The target is the NIF system FeS cluster assembly NifU N-terminal domain-containing protein from Pediococcus stilesii.

Target sequence: MLESYTHQVELRNVECGDSFQVFALVEERQIKKISFVGEGCIISKASASMMIDSIHGTKIENIQKQVENFQNMILNKPFDENSLGDLVAFKSLNQFPTRVRCGMLPWHALIQILEEINE

Starting binder sequence: SVEALFAAASPAEQARLRRNVPDMKEYREMAIREGLSRDEIMFIYNVLAAKYGKDLADIFLHGQ

This is the structural model for those sequences.
Amino acid sequence: MLESYTHQVELRNVECGDSFQVFALVEERQIKKISFVGEGCIISKASASMMIDSIHGTKIENIQKQVENFQNMILNKPFDENSLGDLVAFKSLNQFPTRVRCGMLPWHALIQILEEINE
Amino acid sequence: SVEALFAAASPAEQARLRRNVPDMKEYREMAIREGLSRDEIMFIYNVLAAKYGKDLADIFLHGQ
């Protein structure tokens, strides 16, 4: 948990029992720091770790594009492979329907934070 | 070496450096405890290899 934060979101996957709190320090339309606290399966933990590295030090507009790009990839819609980089390894998550929600959970939390920032 | 640079770093920097790389043995224990299938484990392996390289991902997959 961050020592200080501007945004907090709680996310849950009731089917598998995953529960995370997300703390973000947002300044000047940038996520300066972000951390996840709670219990999750290995897939949600790996997804969160790689998501944070992907958006580290980027502006909100670029984060919004990454989120949409990742969602499109998982949904088998057109996406920008170069923009996702290492995250492309997550594409085969869609072969495990019971795990898709675990992999998407951190990204849904990020979407919620982005919506609160834009409000 | 990476170990020598790590030992020279302050305690705060050591903590930051450790946070950059997941504990691969812990991830392996989680995968086993959660009862993941072989295909699911290989999915995670490929993700870890893409991000951190095969040497670290092999620790997740094989335990060493």
């Amino acid at each position: 948990m961050l020592e200080s934060y501007t945004h907090q979101v709680e996310l849950r996957n009731v089917e598998c029992g995953d529960s995370f709190q997300v703390f973000a320090l947002v300044e000047e339309r940038q996520i300066k720091k972000i951390s996840f606290v709670g219990e999750g399966c290995i897939i949600s933990k790996a997804s969160a770790s790689m998501m944070i590295d992907s958006i580290h030090g980027t502006k909100i507009e670029n984060i919004q594009k990454q989120v949409e790009n990742f969602q499109n990839m998982i949904l088998n819609k057109p996406f920008d492979e170069n923009s996702l980089g290492d995250l492309v390894a997550f594409k085969s998550l869609n072969q495990f329907p019971t795990r898709v929600r675990c992999g998407m959970l951190p990204w849904h939390a990020l979407i919620q934070i982005l919506e609160e920032i834009n409000e | 070496s990476v170990e020598a640079l790590f030992a020279a770093a302050s305690p705060a920097e050591q903590a930051r450096l450790r946070r950059n790389v997941p504990d691969m043995k812990e991830y392996r224990e989680m995968a086993i405890r959660e009862g993941l299938s072989r295909d699911e484990i290989m999915f995670i392996y490929n993700v870890l290899a893409a991000k951190y390289g095969k040497d670290l991902a092999d620790i997740f997959l094989h335990g060493q």

All structures and outcomes described here are model-based predictions, and none has been tested experimentally.

Round 1 makes the edit Phe43→Leu in the binder's third helix, where the aromatic ring packs against the target's Phe90, Ser92, Leu93 and Phe96. Under this edit, the interface is predicted to become weaker, so the starting sequence remains the working design. Leucine reaches the same target residues, but probably fills the space among them less well than a broad, flat ring.

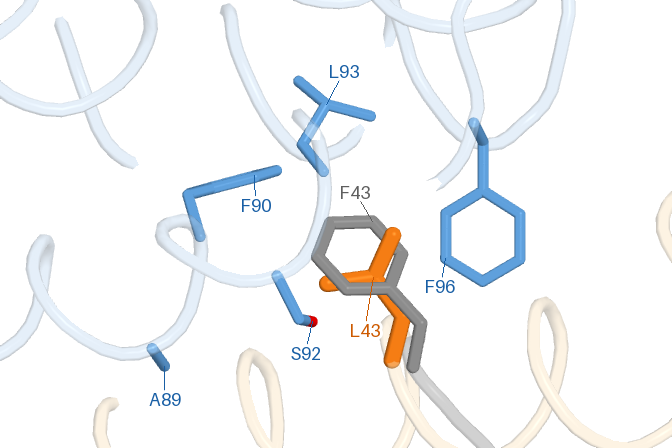
Phe43→Leu, with the old side chain in gray, the new one in orange and the target's Ala89, Phe90, Ser92, Leu93 and Phe96 in blue. These views use one predicted model apiece and draw its polar contacts as dashes; the text follows the consensus of the predictions, so the two can differ.

Round 2 tries Glu34→Ser in the second helix. The glutamate rests on the target's Cys41 and hydrogen-bonds to the backbone of its Ile42. The modelled complex appears about as stable as before, and the edit is not kept. Serine only grazes target Cys41 and Arg99, while binder Tyr27 gains contact with target Lys45, which may offset the lost hydrogen bond.

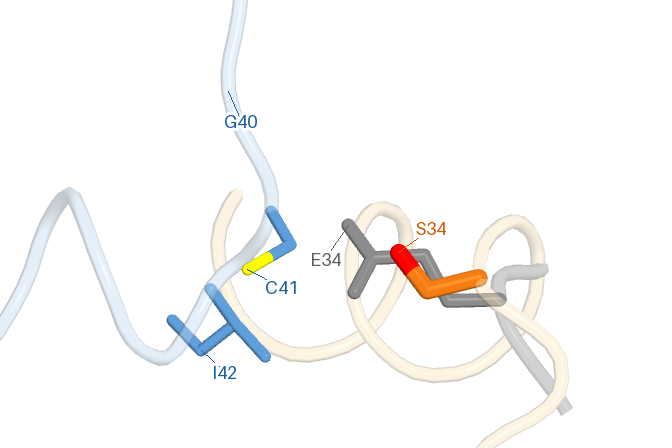
Glu34→Ser beside the target's Gly40, Cys41 and Ile42.

Round 3 reverses a charge with Glu40→Lys. This third-helix glutamate lies against the target's Phe96 and Arg99 and forms a salt bridge with the arginine. The edit leaves the binder's predicted hold far looser and is discarded. No reliable bound arrangement emerges, plausibly because an attraction to Arg99 has become a repulsion.

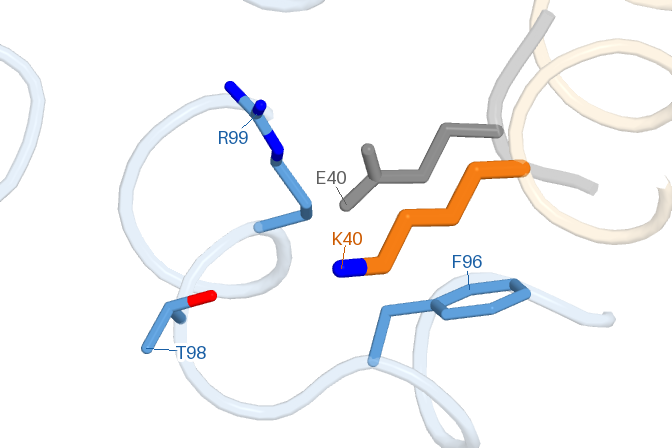
Glu40→Lys with the target's Phe96, Thr98 and Arg99.

In round 4, Ile44→Val shortens a third-helix side chain that packs on the target's Ile42 and Ile43. Computed affinity turns out essentially unchanged, and isoleucine stays. Valine only brushes the two target residues, which suggests that the original packing here contributes modestly.

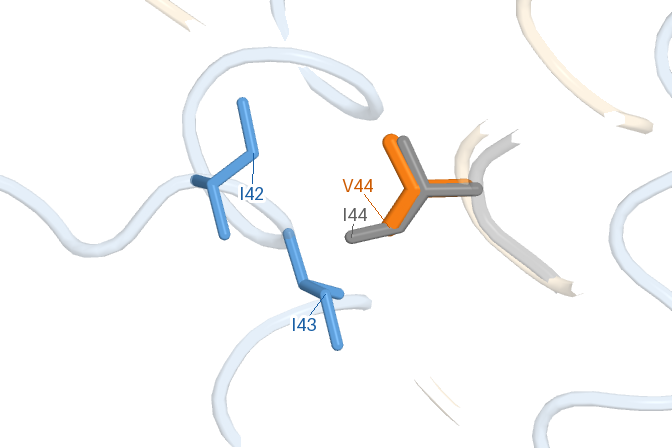
Ile44→Val next to the target's Ile42 and Ile43.

Round 5 returns to the ring that lies among target Phe90, Ser92, Leu93 and Phe96, with Phe43→Val. The edit severely impairs predicted binding and is dropped. Valine keeps only the contact with Leu93, and a new one between binder Ala50 and target Asp86 does not compensate. The short, branched side chain probably leaves much of this hydrophobic site empty.

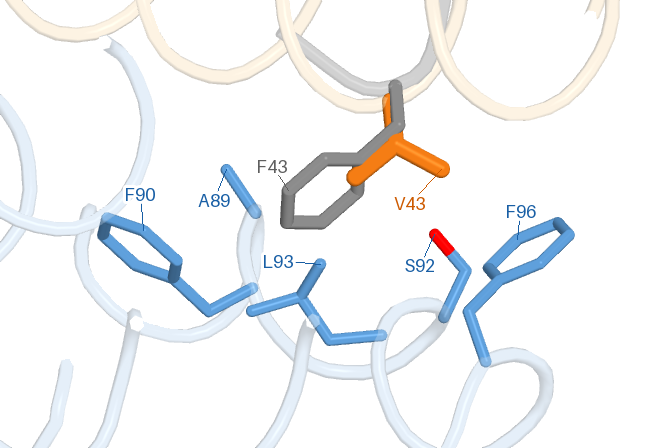
Phe43→Val with the target's Ala89, Phe90, Ser92, Leu93 and Phe96.

Round 6, Phe43→Tyr, adds a hydroxyl to that same ring. The interface is predicted to become much weaker, and phenylalanine stays. The variant cannot be placed on the target with confidence. Perhaps the site has neither room nor a hydrogen-bond partner for the hydroxyl; taken with leucine and valine, this suggests a need for a close, nonpolar fit.

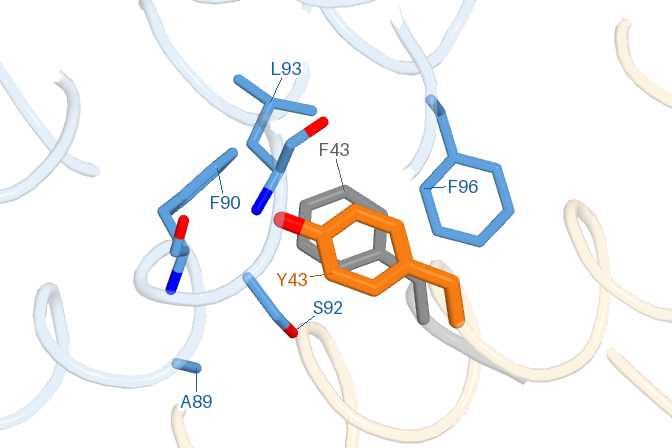
Phe43→Tyr among the target's Ala89, Phe90, Ser92, Leu93 and Phe96.

Round 7 applies Glu40→Asn, putting a shorter, neutral amide in place of the acid that meets target Phe96 and Arg99. The modelled complex appears far less stable than the working design, which stands. Its bound geometry is uncertain, but asparagine cannot form the salt bridge, so trouble here evidently can arise without charge repulsion.

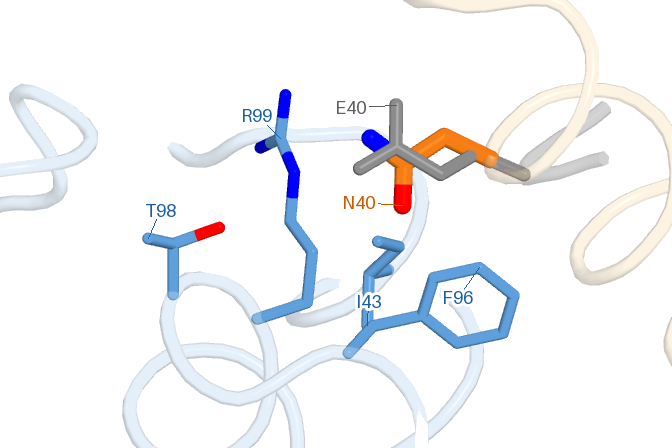
Glu40→Asn near the target's Ile43, Phe96, Thr98 and Arg99.

In round 8, Asn46→Ile changes a third-helix residue that only skims the target's Ala89. The edit leaves the predicted hold looser and is set aside. Isoleucine makes the same marginal contact, so the added hydrophobic surface finds little to pack against. The contacts do not explain the decline.

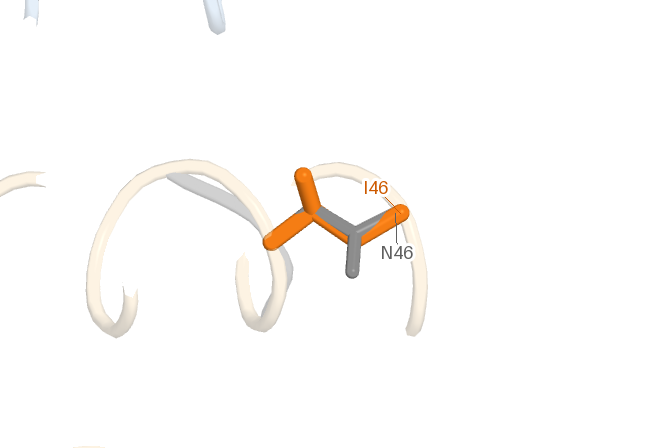
Asn46→Ile, with no target residue close enough to be drawn.

Round 9 tests Glu34→Ala, removing the group that touches target Cys41 and bonds to the backbone of target Ile42. Computed affinity turns out lower, and glutamate is retained. Alanine makes no lasting contact with the target. Since serine was tolerated, the position may need some polarity or residual contact more than a negative charge.

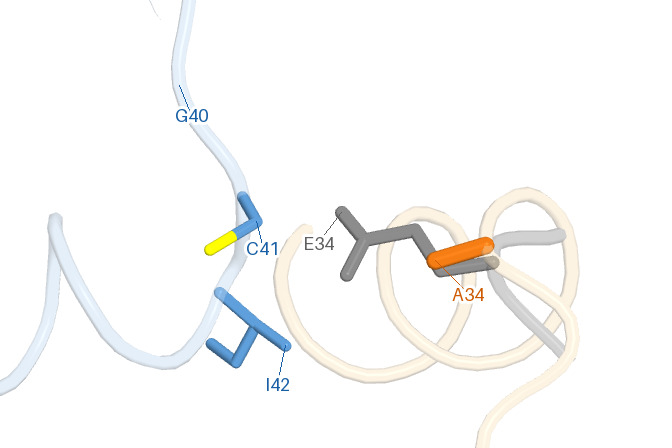
Glu34→Ala beside the target's Gly40, Cys41 and Ile42.

Round 10, Glu40→Asp, keeps the charge facing target Arg99 but shortens the side chain that lies along target Phe96. The edit greatly impairs predicted binding and is rejected. Again no dependable docking is found. Charge alone seems insufficient: glutamate's extra methylene may be needed to reach the arginine and cover the ring.

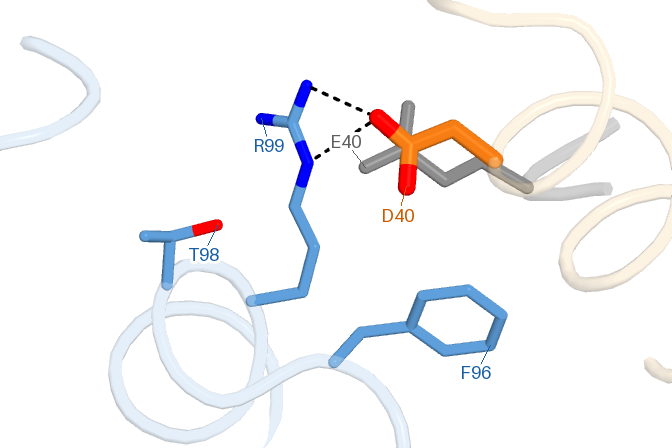
Glu40→Asp with the target's Phe96, Thr98 and Arg99.

Round 11 moves to the fourth helix with Phe60→Asp, replacing a ring that packs on the target's Ile42. The interface is predicted to become far weaker, so the working design is unaltered. The variant has no well-defined position on the target. A carboxylate is a poor neighbor for isoleucine, and losing the ring may also disturb the packing of the binder's own helices.

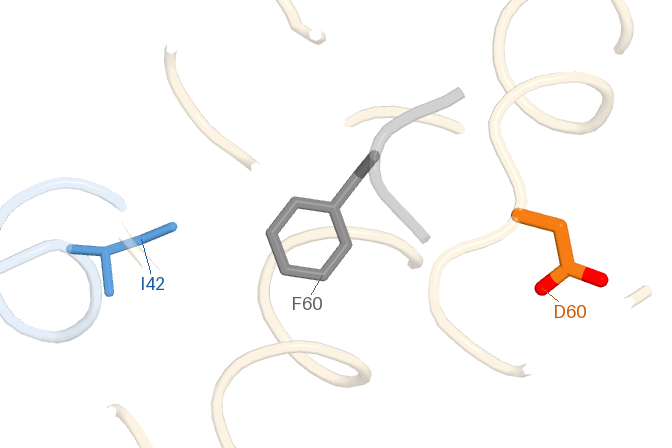
Phe60→Asp near the target's Ile42, with the variant laid onto the earlier design's pose.

Round 12 introduces Ile44→Met at the position that contacts target Ile42 and Ile43. The modelled complex appears more stable, and this variant becomes the working design. Methionine packs on the same two residues. Its longer, flexible, unbranched chain may fit them more closely than isoleucine or valine can, and it generally suits a helix better.

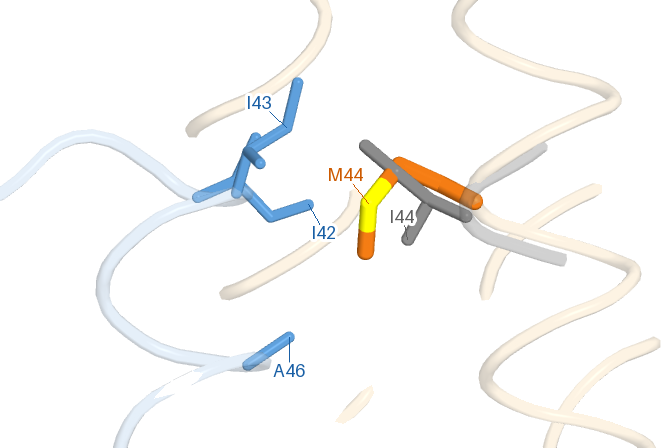
Ile44→Met with the target's Ile42, Ile43 and Ala46.

Round 13, now with Met44 in place, makes the edit Glu40→Ser at the residue that pairs with target Arg99 and packs on target Phe96. The predicted hold is looser than that of the working design, so glutamate stays. Serine scarcely reaches Phe96, the salt bridge is gone, and binder Leu36 loses contact with Arg99. The penalty is milder than for lysine, asparagine or aspartate, though the changed background prevents a direct comparison. Together, these results suggest that both length and charge matter.

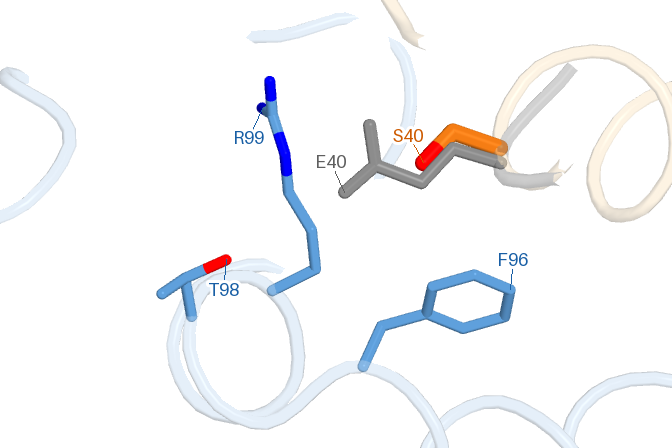
Glu40→Ser near the target's Phe96, Thr98 and Arg99.

In round 14, Asp39→Asn neutralizes a third-helix residue that leans on the target's Phe96. Computed affinity turns out about the same, and the edit is not adopted. Asparagine keeps the contact, which probably depends on the shape the two side chains share rather than on charge.

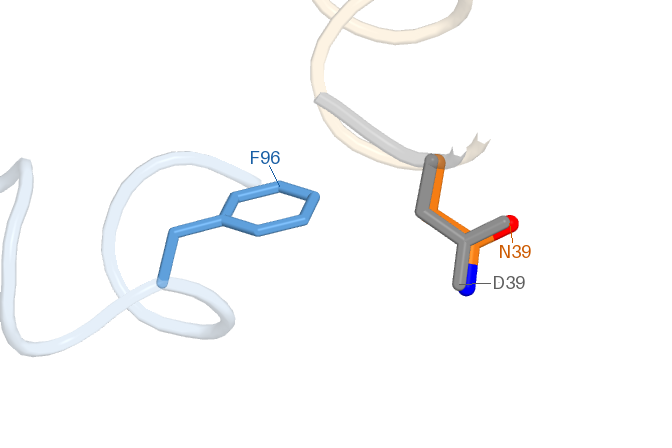
Asp39→Asn against the target's Phe96.

Round 15 tries Glu26→Asp in the second helix, where the glutamate has no persistent contact with the target. The edit does not appreciably move predicted binding, and Glu26 remains. Aspartate makes no regular contact either, so there seems to be little here for shortening to disrupt.

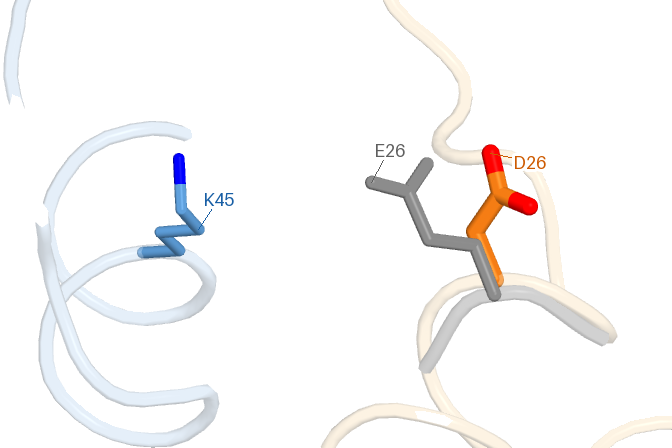
Glu26→Asp with the target's Lys45.

Round 16, Val47→Ala, trims a third-helix side chain that packs on the target's Met50, Ala89 and Phe90. The interface is predicted to become neither stronger nor weaker, and valine stays. Alanine retains only Phe90, but contacts shift elsewhere. Binder Tyr27 and Met44 gain target Ala46, and binder Glu34 packs on target Ile42, while binder Met30 leaves target Cys41 and binder Phe60 leaves target Ile42. The binder seems to resettle, with gains balancing losses.

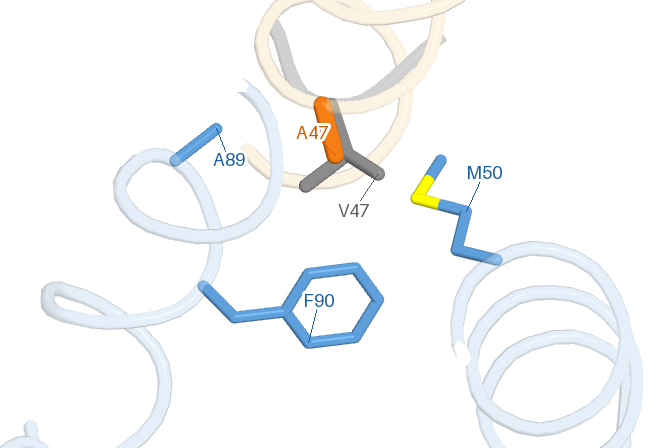
Val47→Ala with the target's Met50, Ala89 and Phe90.

Round 17 repeats Phe43→Leu, this time alongside Met44, with the ring still packed on target Phe90, Ser92, Leu93 and Phe96. The modelled complex appears less stable than the working design, and the edit is dropped. Leucine now holds only Leu93 and Phe96. Binder Met30 also loses target Cys41, and binder Tyr52 loses its hydrogen bond to target Ser49. Methionine next door apparently does not relieve the need for the ring.

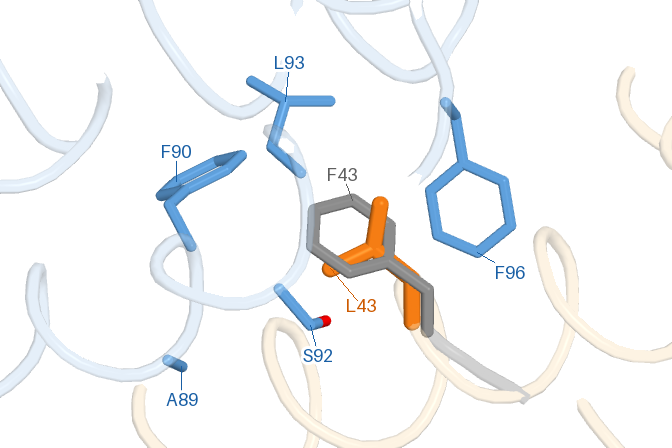
Phe43→Leu in the Met44 design, with the target's Ala89, Phe90, Ser92, Leu93 and Phe96.

Round 18 makes the edit Lys51→Ile in the third helix. The lysine lies against target Met50, Asp53 and Asp86, forming a salt bridge with Asp53. The edit leaves the predicted hold looser and is not kept. Isoleucine still touches Met50 and Asp86 but loses Asp53, and the hydrogen bond from binder Tyr52 to target Ser49 disappears. A salt bridge forms between binder Glu26 and target Lys45 without making up the difference. Lysine probably suits this spot because its chain can cover methionine while its tip meets an acid.

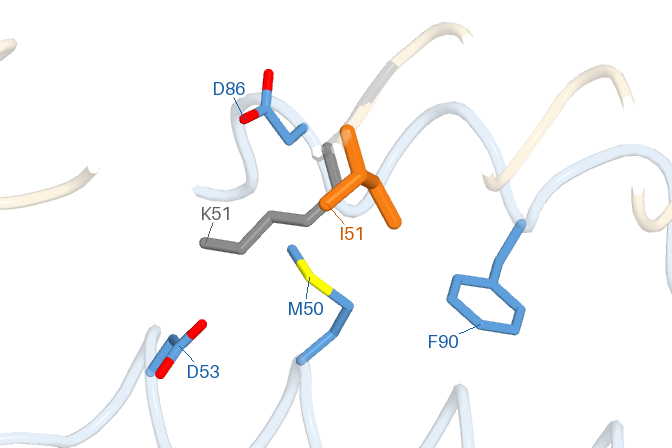
Lys51→Ile with the target's Met50, Asp53, Asp86 and Phe90.

Round 19 tests Pro22→Arg in the second helix, where the proline has no stable contact with the target. Computed affinity turns out higher, and the edit joins the working design. Arginine makes no steady contact either, so the effect is probably indirect. Binder Glu26 forms a salt bridge with target Lys45, binder Tyr27 packs on target Ala46, and binder Glu34 packs on target Ile42. Binder Leu36 and Glu40 lose their packing on target Arg99, as does binder Lys51 on target Asp53, although the salt bridges to both target residues survive. Replacing the rigid proline may let the helix settle differently. Each new contact has also appeared in a variant that brought no gain, however, so none explains the result alone.

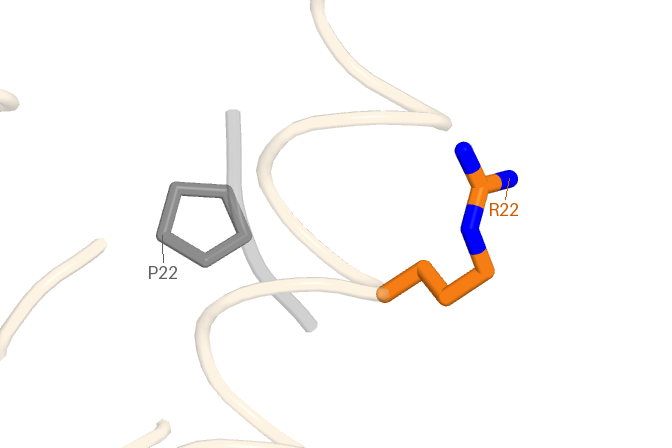
Pro22→Arg, with the old binder laid onto the new pose and no target residue close enough to be drawn.

The best design overall carries Pro22→Arg + Ile44→Met. It is predicted to bind far better than the starting design, and its interface is modelled with confidence.

Final binder sequence: SVEALFAAASPAEQARLRRNVRDMKEYREMAIREGLSRDEIMFMYNVLAAKYGKDLADIFLHGQ

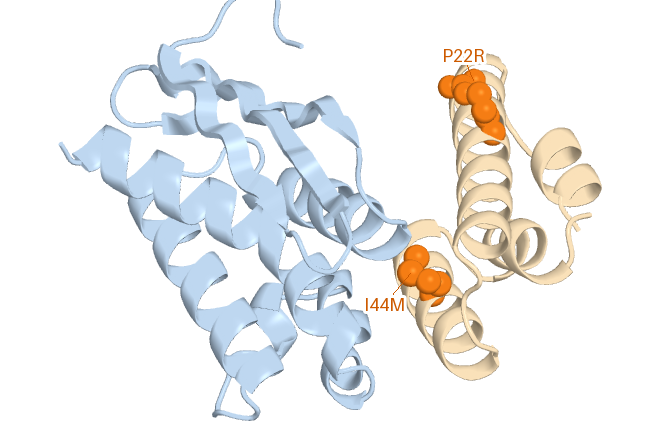
The whole final complex, with the target in pale blue, the binder in pale orange and the side chains that differ from the start as orange spheres.

For this target, the predictions favor closely fitted hydrophobic side chains flanked by salt bridges. Binder position 43 does best with phenylalanine against target Phe90, Leu93 and Phe96. The target's Ile42 is surrounded by binder Tyr27, Met30, Glu34, Leu36, Met44 and Phe60, with methionine the preferred residue of those tried at 44. Position 40 calls for glutamate's length and charge to meet target Arg99, position 51 for lysine to pair with target Asp53, and position 34 for a polar side chain. Away from direct contact, arginine is favored over proline at 22.

The predictions allow conservative changes at binder positions 26 and 39 and a smaller side chain at 47. They argue against shrinking Phe43 or adding a hydroxyl to it, shortening Glu40 or altering its charge, and placing aspartate at 60, alanine at 34, or isoleucine at 46 or 51.